User: A tryptophan on a loop is the landmark of this site on the thioredoxin domain of human thioredoxin-related transmembrane protein 1.

The target sequence is: RRSNVRVITDENWRELLEGDWMIEFYAPWCPACQNLQPEWESFAEWGEDLEVNIAKVDVTEQPGLSGRFIITALPTIYHCKDGEFRRYQGPRTKKDFINFISDKEW

The starting 80-residue minibinder is: NEAEAEQSLFIFALVNLKLLEREGVDIGDDIREFIKRYEEAGGQELDDFLRADPENREAYERLLERFRENRELIERLRLQ

In silico complex, binder last:
């Protein structure tokens, strides 16, 4: 089964400069990140309809990109539009992610 | 709380020490092994991990010292 979540790395991060993105910074060993995974995958199935790209960054493998952000907790979620990044601080459920995008709460 | 603040500092230090290593700075074998052991243990609570083995506490203290020693270099690399 293929994931709708895009994998962003130190090599392809420039893709973030165009369009709308919701980005999860995570580590594979992080329990809260593991708990979020099904919600994030389910949210990503809506990305085309919402015209938003859903992505993840493994901070243990991508220190260049991850180092540009202040990562003090995992997961850390950002919204990006037209190169402007804002931390998402709402509830971590599919419903709340979808409402955030639909209502343009940024 | 102080436990949450220490966990936050550790996560920040871990990410930025990996940045230093990618840039060619030697962070030390003991620090590298500590990070490996922490990640293999599934990222349990830092306090629990440190209590489990005195060698974990020693390596953690050296990790924090290495992070502090390189604060200015880390900040320059992050701002590039």
């Amino acid at each position: 089964r293929r994931s709708n979540v895009r994998v962003i790395t130190d090599e392809n991060w420039r893709e973030l400069l165009e369009g709308d993105w919701m980005i999860e910074f995570y580590a594979p060993w992080c329990p809260a990140c593991q708990n979020l995974q099904p919600e994030w995958e389910s949210f990503a199935e809506w990305g085309e309809d919402l015209e938003v790209n859903i992505a993840k960054v493994d901070v243990t493998e991508q220190p260049g990109l991850s180092g540009r952000f202040i990562i003090t907790a995992l997961p850390t979620i950002y919204h990006c539009k037209d190169g402007e990044f804002r931390r998402y601080q709402g509830p971590r459920t599919k419903k709340d992610f979808i409402n955030f995008i639909s209502d343009k709460e940024w | 709380n102080e436990a949450e603040a220490e966990q936050s500092l550790f996560i920040f230090a871990l990410v930025n020490l990996k940045l230093l290593e990618r840039e060619g700075v030697d962070i030390g074998d003991d620090i590298r092994e500590f990070i490996k052991r922490y990640e293999e243990a599934g990222g349990q609570e830092l306090d629990d991990f440190l209590r489990a083995d005195p060698e974990n506490r020693e390596a953690y203290e050296r990790l924090l010292e290495r992070f502090r020693e390189n604060r200015e270099l880390i900040e320059r690399l992050r701002l590039q």

How do they fit together?

Model: Every structure and outcome here is a computed prediction, with no laboratory measurement behind it. The binder's first helix lies across target Val59, Thr60, Pro63, Ser66 and the loop from Ile70 to Thr72. Its second helix meets that tryptophan, Trp29, and its fourth helix and tail reach target Gly67 and Arg68. Each round alters the template, meaning the best design so far.

User: Binder Gly42, in a loop, grazes target Trp29 and Pro31. Is alanine in its place tolerated?

Model: Yes, predicted affinity is about unchanged, and the template stays. Ala42 brushes target Trp29 and Gln34. Elsewhere the first helix gains some packing and loses some, and binder Glu39 loses its hydrogen bond to Trp29, so the effects may cancel.

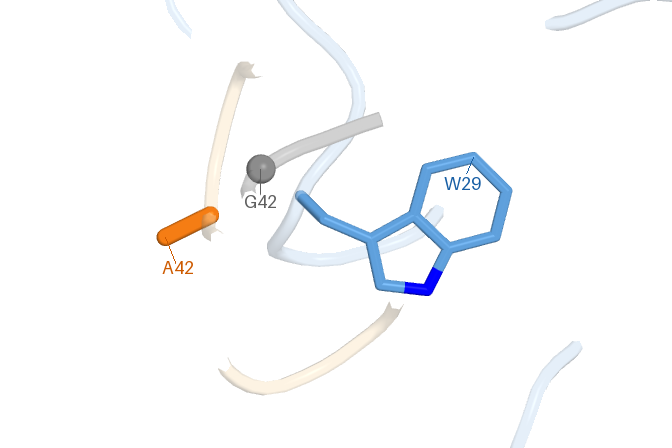
Alanine in place of Gly42 near target Trp29, with the old residue gray, the new one orange and target residues blue. In every panel, a dashed line is a polar contact in that particular model; the description keeps to bonds found in a majority of the models.

User: Binder Val15 rests on target Val59 and Ser66, while Leu9 and Ile35 make no lasting contact. Is a variant with phenylalanine in place of Leu9, threonine in place of Val15 and alanine in place of Ile35 worth synthesizing for tighter binding?

Model: No, it is predicted to bind far worse, and it cannot be placed reliably. Threonine may bury a hydroxyl unfavorably, or the other substitutions may disturb the binder's fold.

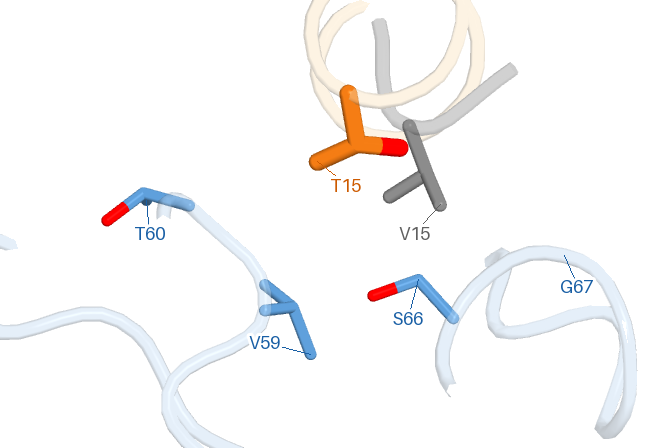
Threonine in place of Val15, with target Val59, Thr60, Ser66 and Gly67.

User: Besides Val15's packing, binder Arg22 touches target Pro63 and forms a salt bridge with Asp10, and binder Gln80 hydrogen-bonds through its backbone to target Arg68. Do serine in place of Val15, tyrosine in place of Arg22 and aspartate in place of Gln80 make a poorer binder?

Model: Yes, a far poorer one in the prediction, with no dependable arrangement. Losing nonpolar packing and a charge pair could explain it, though no substitution is isolated.

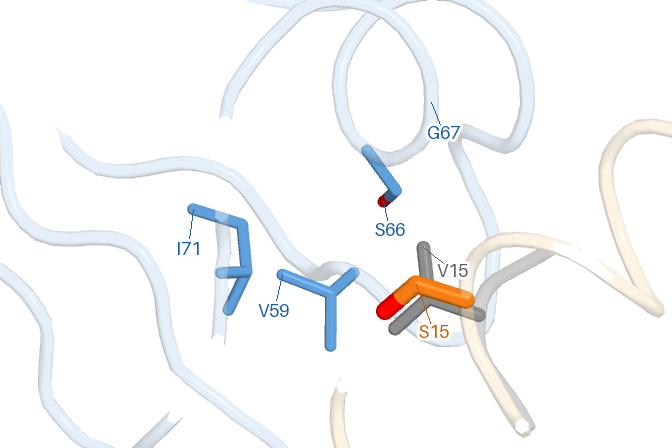
Serine in place of Val15, with target Val59, Ser66, Gly67 and Ile71.

User: Binder Ser8, in the first helix, just reaches target Thr72. Does alanine in its place weaken or strengthen the association?

Model: Neither, as modelled. Ala8 settles against Thr72, binder Ile11 reaches target Leu74, and binder Arg22 adds a salt bridge to target Glu11. These contacts apparently add little, and the template keeps serine.

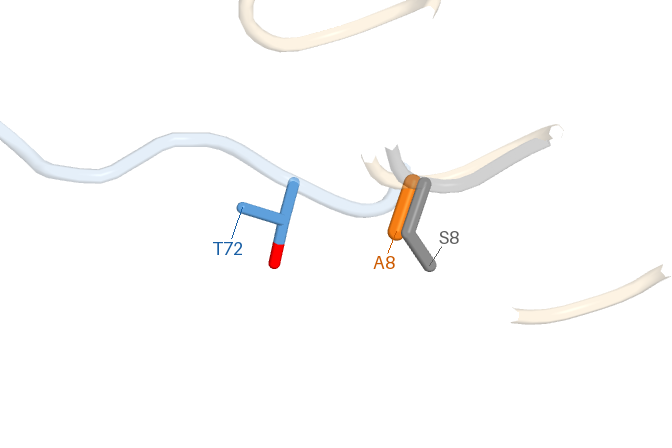
Alanine in place of Ser8, beside target Thr72.

User: Binder Lys18 lies on target Thr60, Arg22 pairs with target Asp10, and Tyr38 leans on target Trp29. Are asparagine in place of Lys18, tyrosine in place of Arg22 and isoleucine in place of Tyr38 tolerated?

Model: No, predicted affinity falls sharply, leaving the binder's position uncertain. The salt bridge, lysine's reach and the aromatic ring beside the tryptophan are all given up together, and any could matter.

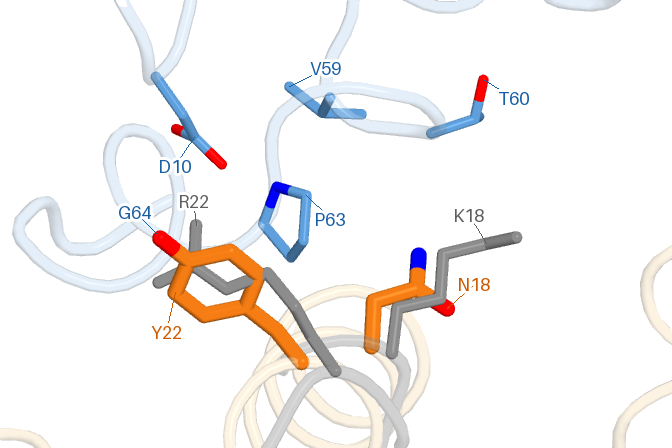
Tyrosine in place of Arg22 and asparagine in place of Lys18, with target Asp10, Thr60 and Pro63.

User: The backbone of binder Gln80 bonds to target Arg68. Is tyrosine in place of Gln80 worth making?

Model: No, it is expected to bind worse, and no trustworthy complex emerges. Tyrosine could make the same backbone bond, so that contact does not explain the loss.

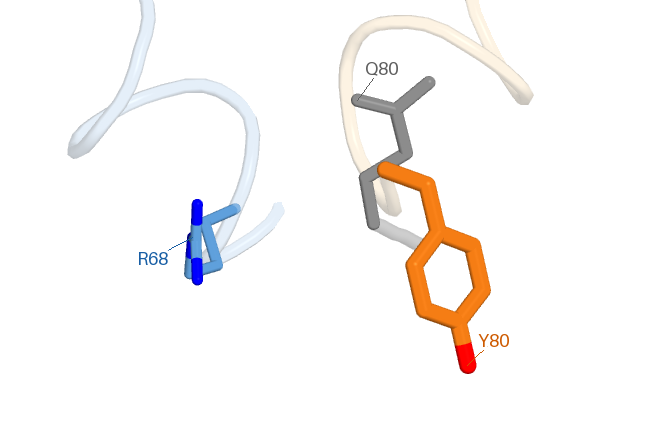
Tyrosine in place of Gln80, with target Arg68.

User: In the first helix, Ser8 skims target Thr72, Ala13 has no steady contact, and Val15 meets target Val59 and Ser66. Do alanine in place of Ser8, methionine in place of Ala13 and isoleucine in place of Val15 make a poorer binder?

Model: No, the predicted binder is far better and becomes the template. Ile15 keeps valine's partners and adds target Pro63 and Ile71, while Ala8 remains marginal and Met13 has no stable target contact. Isoleucine's extra carbon plausibly fills a largely nonpolar hollow, which would also suit threonine and serine poorly. Methionine's share cannot be separated, however.

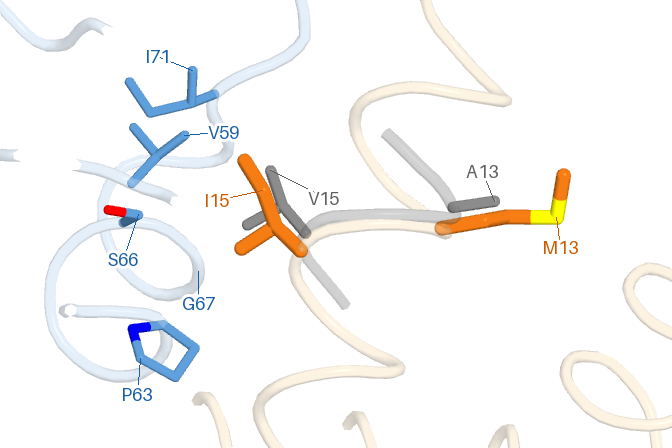
Isoleucine in place of Val15 and methionine in place of Ala13, with target Val59, Pro63, Ser66 and Ile71.

User: Binder Arg78, in the fourth helix, now rests against target Gly67. Does glutamine in its place weaken or strengthen the association?

Model: It strengthens the modelled association and joins the template. Gln78 keeps that packing, hydrogen-bonds to the Gly67 backbone, and bonds through its own backbone to target Arg68, although binder Phe12 leaves target Thr72. A shorter, neutral side chain may sit more comfortably beside the positive Arg68.

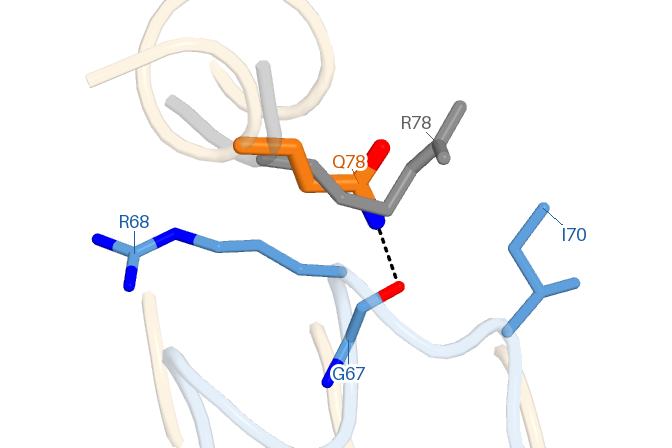
Glutamine in place of Arg78, with target Gly67, Arg68 and Ile70.

User: Binder Ile11 sits on target Thr72, Leu14 grazes target Trp29, and Gln78 makes those bonds. Are glutamate in place of Ile11, phenylalanine in place of Leu14 and arginine in place of Gln78 tolerated?

Model: No, much predicted affinity is lost, and the docking is unreliable. Arginine undoes the previous gain, and a partly buried charge at position 11 or crowding at 14 may add to the cost.

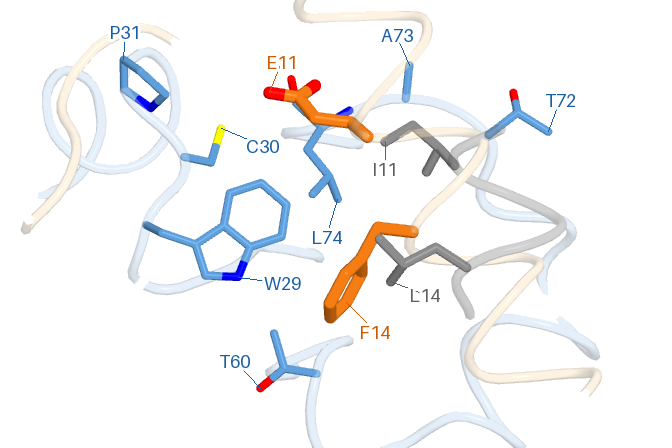
Glutamate in place of Ile11 and phenylalanine in place of Leu14, with target Trp29, Thr72 and Leu74.

User: Binder Lys18 lies along target Thr60 and Pro63, loop residue Glu45 has no steady partner, and Gln78 holds target Gly67 and Arg68. Is it worth synthesizing arginine in place of Lys18, serine in place of Glu45 and arginine in place of Gln78 together?

Model: No, predicted binding is far worse. Arg18 adds a hydrogen bond to the Thr60 backbone, but Arg78 keeps only the bond to Gly67. Binder Phe12 also loses target Ile70, and binder Ile15 loses target Pro63. The new bond seems not to repay those losses.

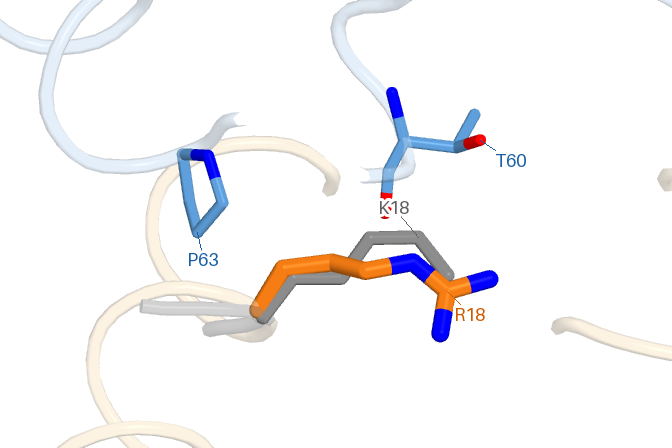
Arginine in place of Lys18, with target Thr60 and Pro63.

User: Does glutamine in place of Lys18 alone, at that same contact with target Thr60 and Pro63, give a poorer binder?

Model: Yes, a poorer one is predicted. The binder shifts, with Gln18 still on Thr60 but hydrogen-bonding to target Trp29. Binder Phe10 and Ile11 gain contacts, while Phe12 leaves target Ile70 and Ile15 leaves target Pro63 and Ser66. Lysine may help keep the helix seated.

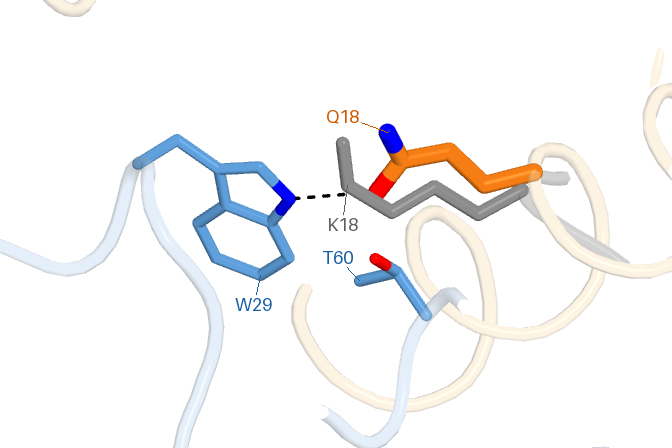
Glutamine in place of Lys18 near target Trp29 and Thr60, with the old binder laid onto the new pose.

User: Binder Ile11 and Phe12 cover target Thr72 and Ile70 respectively, and the binder's loop residue Gly43 brushes target Trp29. Do tyrosine in place of Ile11, asparagine in place of Phe12 and valine in place of Gly43 weaken or strengthen the association?

Model: They greatly weaken it in the prediction, which settles on no convincing placement. Tyrosine may be too bulky, asparagine too polar for Ile70, or valine too restrictive for the loop.

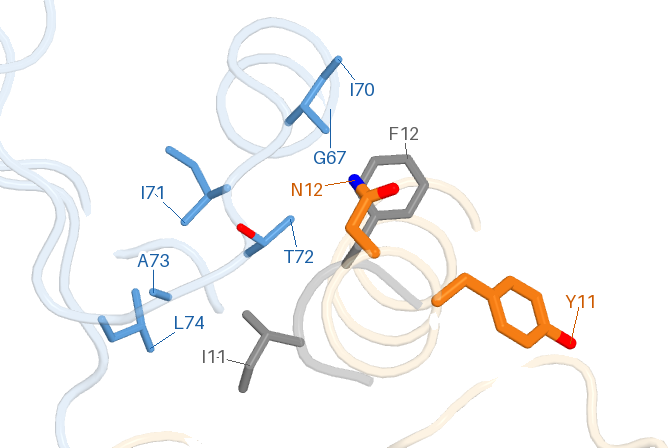
Asparagine in place of Phe12 and tyrosine in place of Ile11, with target Ile70, Ile71 and Thr72.

User: Binder Glu6 and Leu46, in the first and third helices, lack steady target contacts, and Ala8 skims target Thr72. Are arginine in place of Glu6, serine in place of Ala8 and isoleucine in place of Leu46 tolerated?

Model: Yes, and predicted affinity even improves slightly, so all three enter the template. None gains a contact, though binder Gln78 now hydrogen-bonds to the backbone of target Arg68. Any benefit is probably indirect.

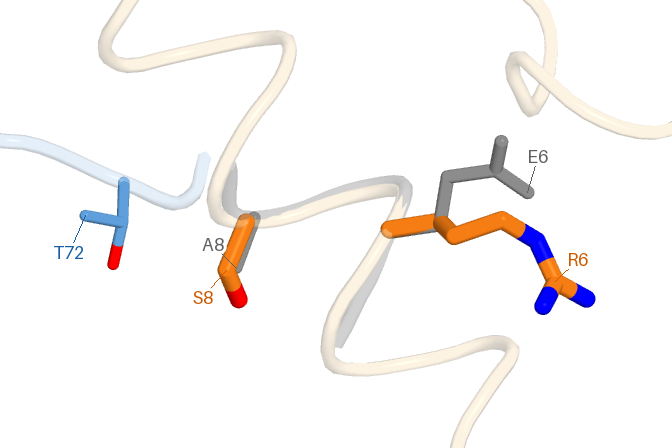
Serine in place of Ala8 and arginine in place of Glu6, with target Thr72.

User: Binder Glu39 lies against target Trp29 and hydrogen-bonds to it, Gln78 holds target Gly67 and Arg68, and Gln80 now hardly reaches Arg68. Is a variant with valine in place of Glu39 and tyrosine in place of both Gln78 and Gln80 worth making?

Model: No, it is expected to bind far worse, with no credible bound structure. Valine's side chain cannot accept the tryptophan's hydrogen bond, and the tyrosines may fit poorly. Tyr80 alone is already unfavorable in an earlier round.

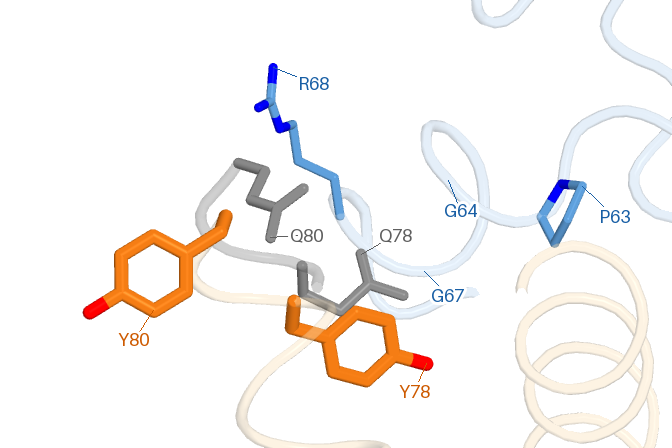
Tyrosine in place of Gln78 and Gln80, with target Pro63, Gly64, Gly67 and Arg68.

User: Binder Ser8 grazes target Thr72, Asp30 in the second helix has no lasting contact, and Gln78 bonds to target Arg68. Do alanine in place of Ser8, glutamate in place of Asp30 and arginine in place of Gln78 make a poorer binder?

Model: Yes, computed binding is poorer. Ala8 rests on Thr72, and Arg78 touches and bonds to target Gly67, but the Arg68 bonds are gone. That fits the earlier preference for glutamine, without clearing the other substitutions.

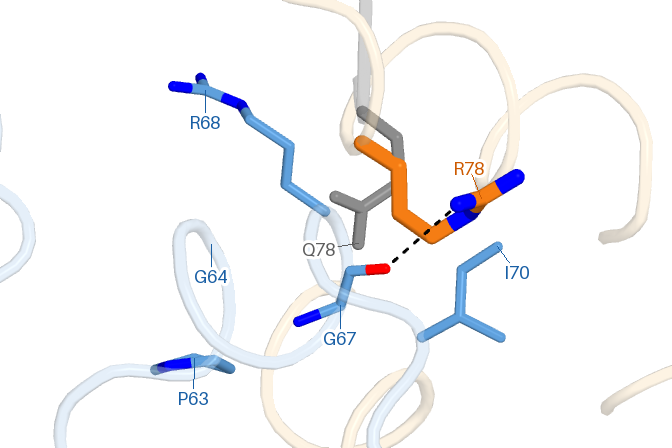
Arginine in place of Gln78, with target Gly67, Arg68 and Ile70.

User: Binder Phe12 covers target Ile70, Ile15 nestles among target Val59, Pro63, Ser66 and Ile71, and Gln78 holds target Gly67 and Arg68. Do isoleucine in place of Phe12, phenylalanine in place of Ile15 and asparagine in place of Gln78 weaken or strengthen the association?

Model: They weaken the predicted association severely, and the geometry is uncertain. A ring may overfill the hollow at position 15, while the smaller residues at 12 and 78 may fall short of their partners.

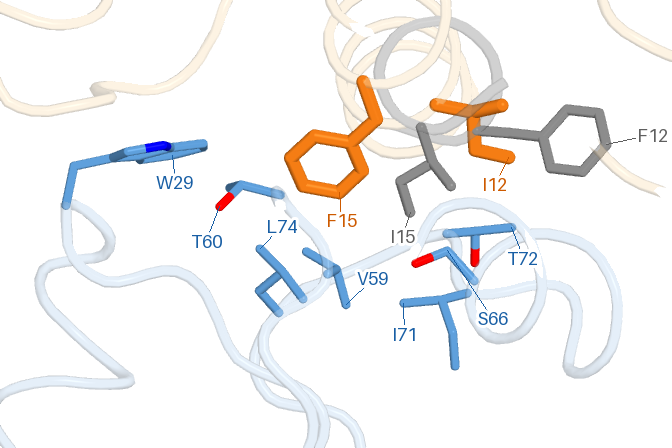
Phenylalanine in place of Ile15 and isoleucine in place of Phe12, with target Val59, Ser66, Ile71 and Thr72.

User: Binder Ile11 presses on target Thr72. Is serine in its place tolerated?

Model: No, predicted affinity drops steeply, and the binder finds no reliable seat. Small, polar serine probably cannot replace isoleucine's nonpolar surface against this loop. The variants carrying glutamate or tyrosine here also fare badly, consistent with a need for both the shape and the hydrophobicity.

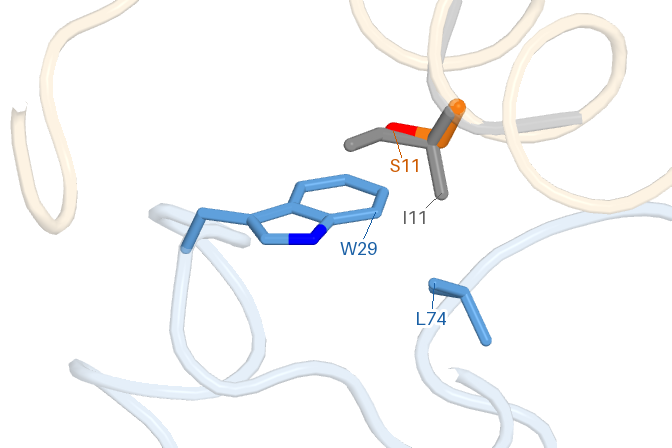
Serine in place of Ile11, with target Trp29 and Leu74 and the old binder laid onto the new pose.

User: Binder Glu39 both touches and hydrogen-bonds to target Trp29. Is tryptophan in place of Glu39 worth synthesizing?

Model: No, it is predicted to bind far worse, and its contacts are too uncertain to read. Glutamate can accept a hydrogen bond from the target's indole NH. Tryptophan, like valine, lacks a side-chain acceptor, and its bulk may also interfere.

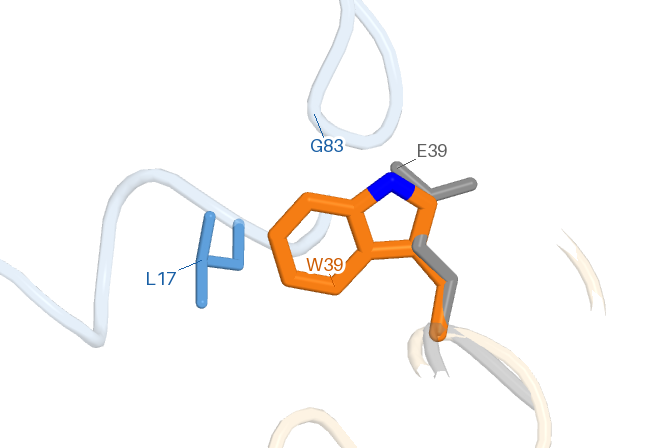
Tryptophan in place of Glu39, with target Leu17 and Gly83 and the old binder laid onto the new pose.

User: Which design ranks best overall?

Model: The template from the thirteenth round: NEAEARQSLFIFMLINLKLLEREGVDIGDDIREFIKRYEEAGGQEIDDFLRADPENREAYERLLERFRENRELIERLQLQ

It carries arginine in place of Glu6, methionine in place of Ala13, isoleucine in place of Val15 and Leu46, and glutamine in place of Arg78. It is predicted to bind far better than the start, with a confidently modelled interface.

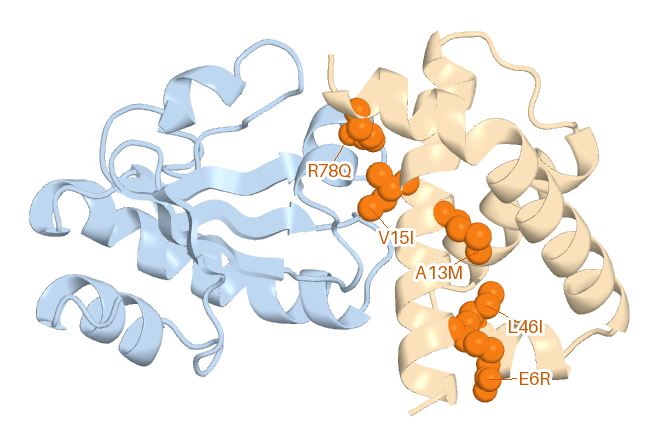
The final complex, with the target pale blue, the binder pale orange and side chains that differ from the start as orange spheres.

User: What does this target want from a binder?

Model: The predictions favor a closely fitted nonpolar face on the first helix: Ile15 among target Val59, Pro63, Ser66 and Ile71, Ile11 on target Thr72, Phe12 on target Ile70, and Leu19 on target Pro63. Around it they favor polar residues of suitable reach: Lys18 along target Thr60 and Pro63, Glu39 as an acceptor for target Trp29, and neutral Gln78 at target Gly67 and Arg68. Binder Arg22 pairs with target Asp10 and Tyr38 covers target Trp29, though the evidence for these, as for positions 12 and 15, comes only from combined substitutions, and Leu19 is never varied.

Single substitutions argue against serine at binder position 11, glutamine at 18, tryptophan at 39, arginine at 78 and tyrosine at 80. More tentatively, the predictions disfavor polar or aromatic side chains at 15, and extra hydrogen bonds that come at the expense of the first helix's packing.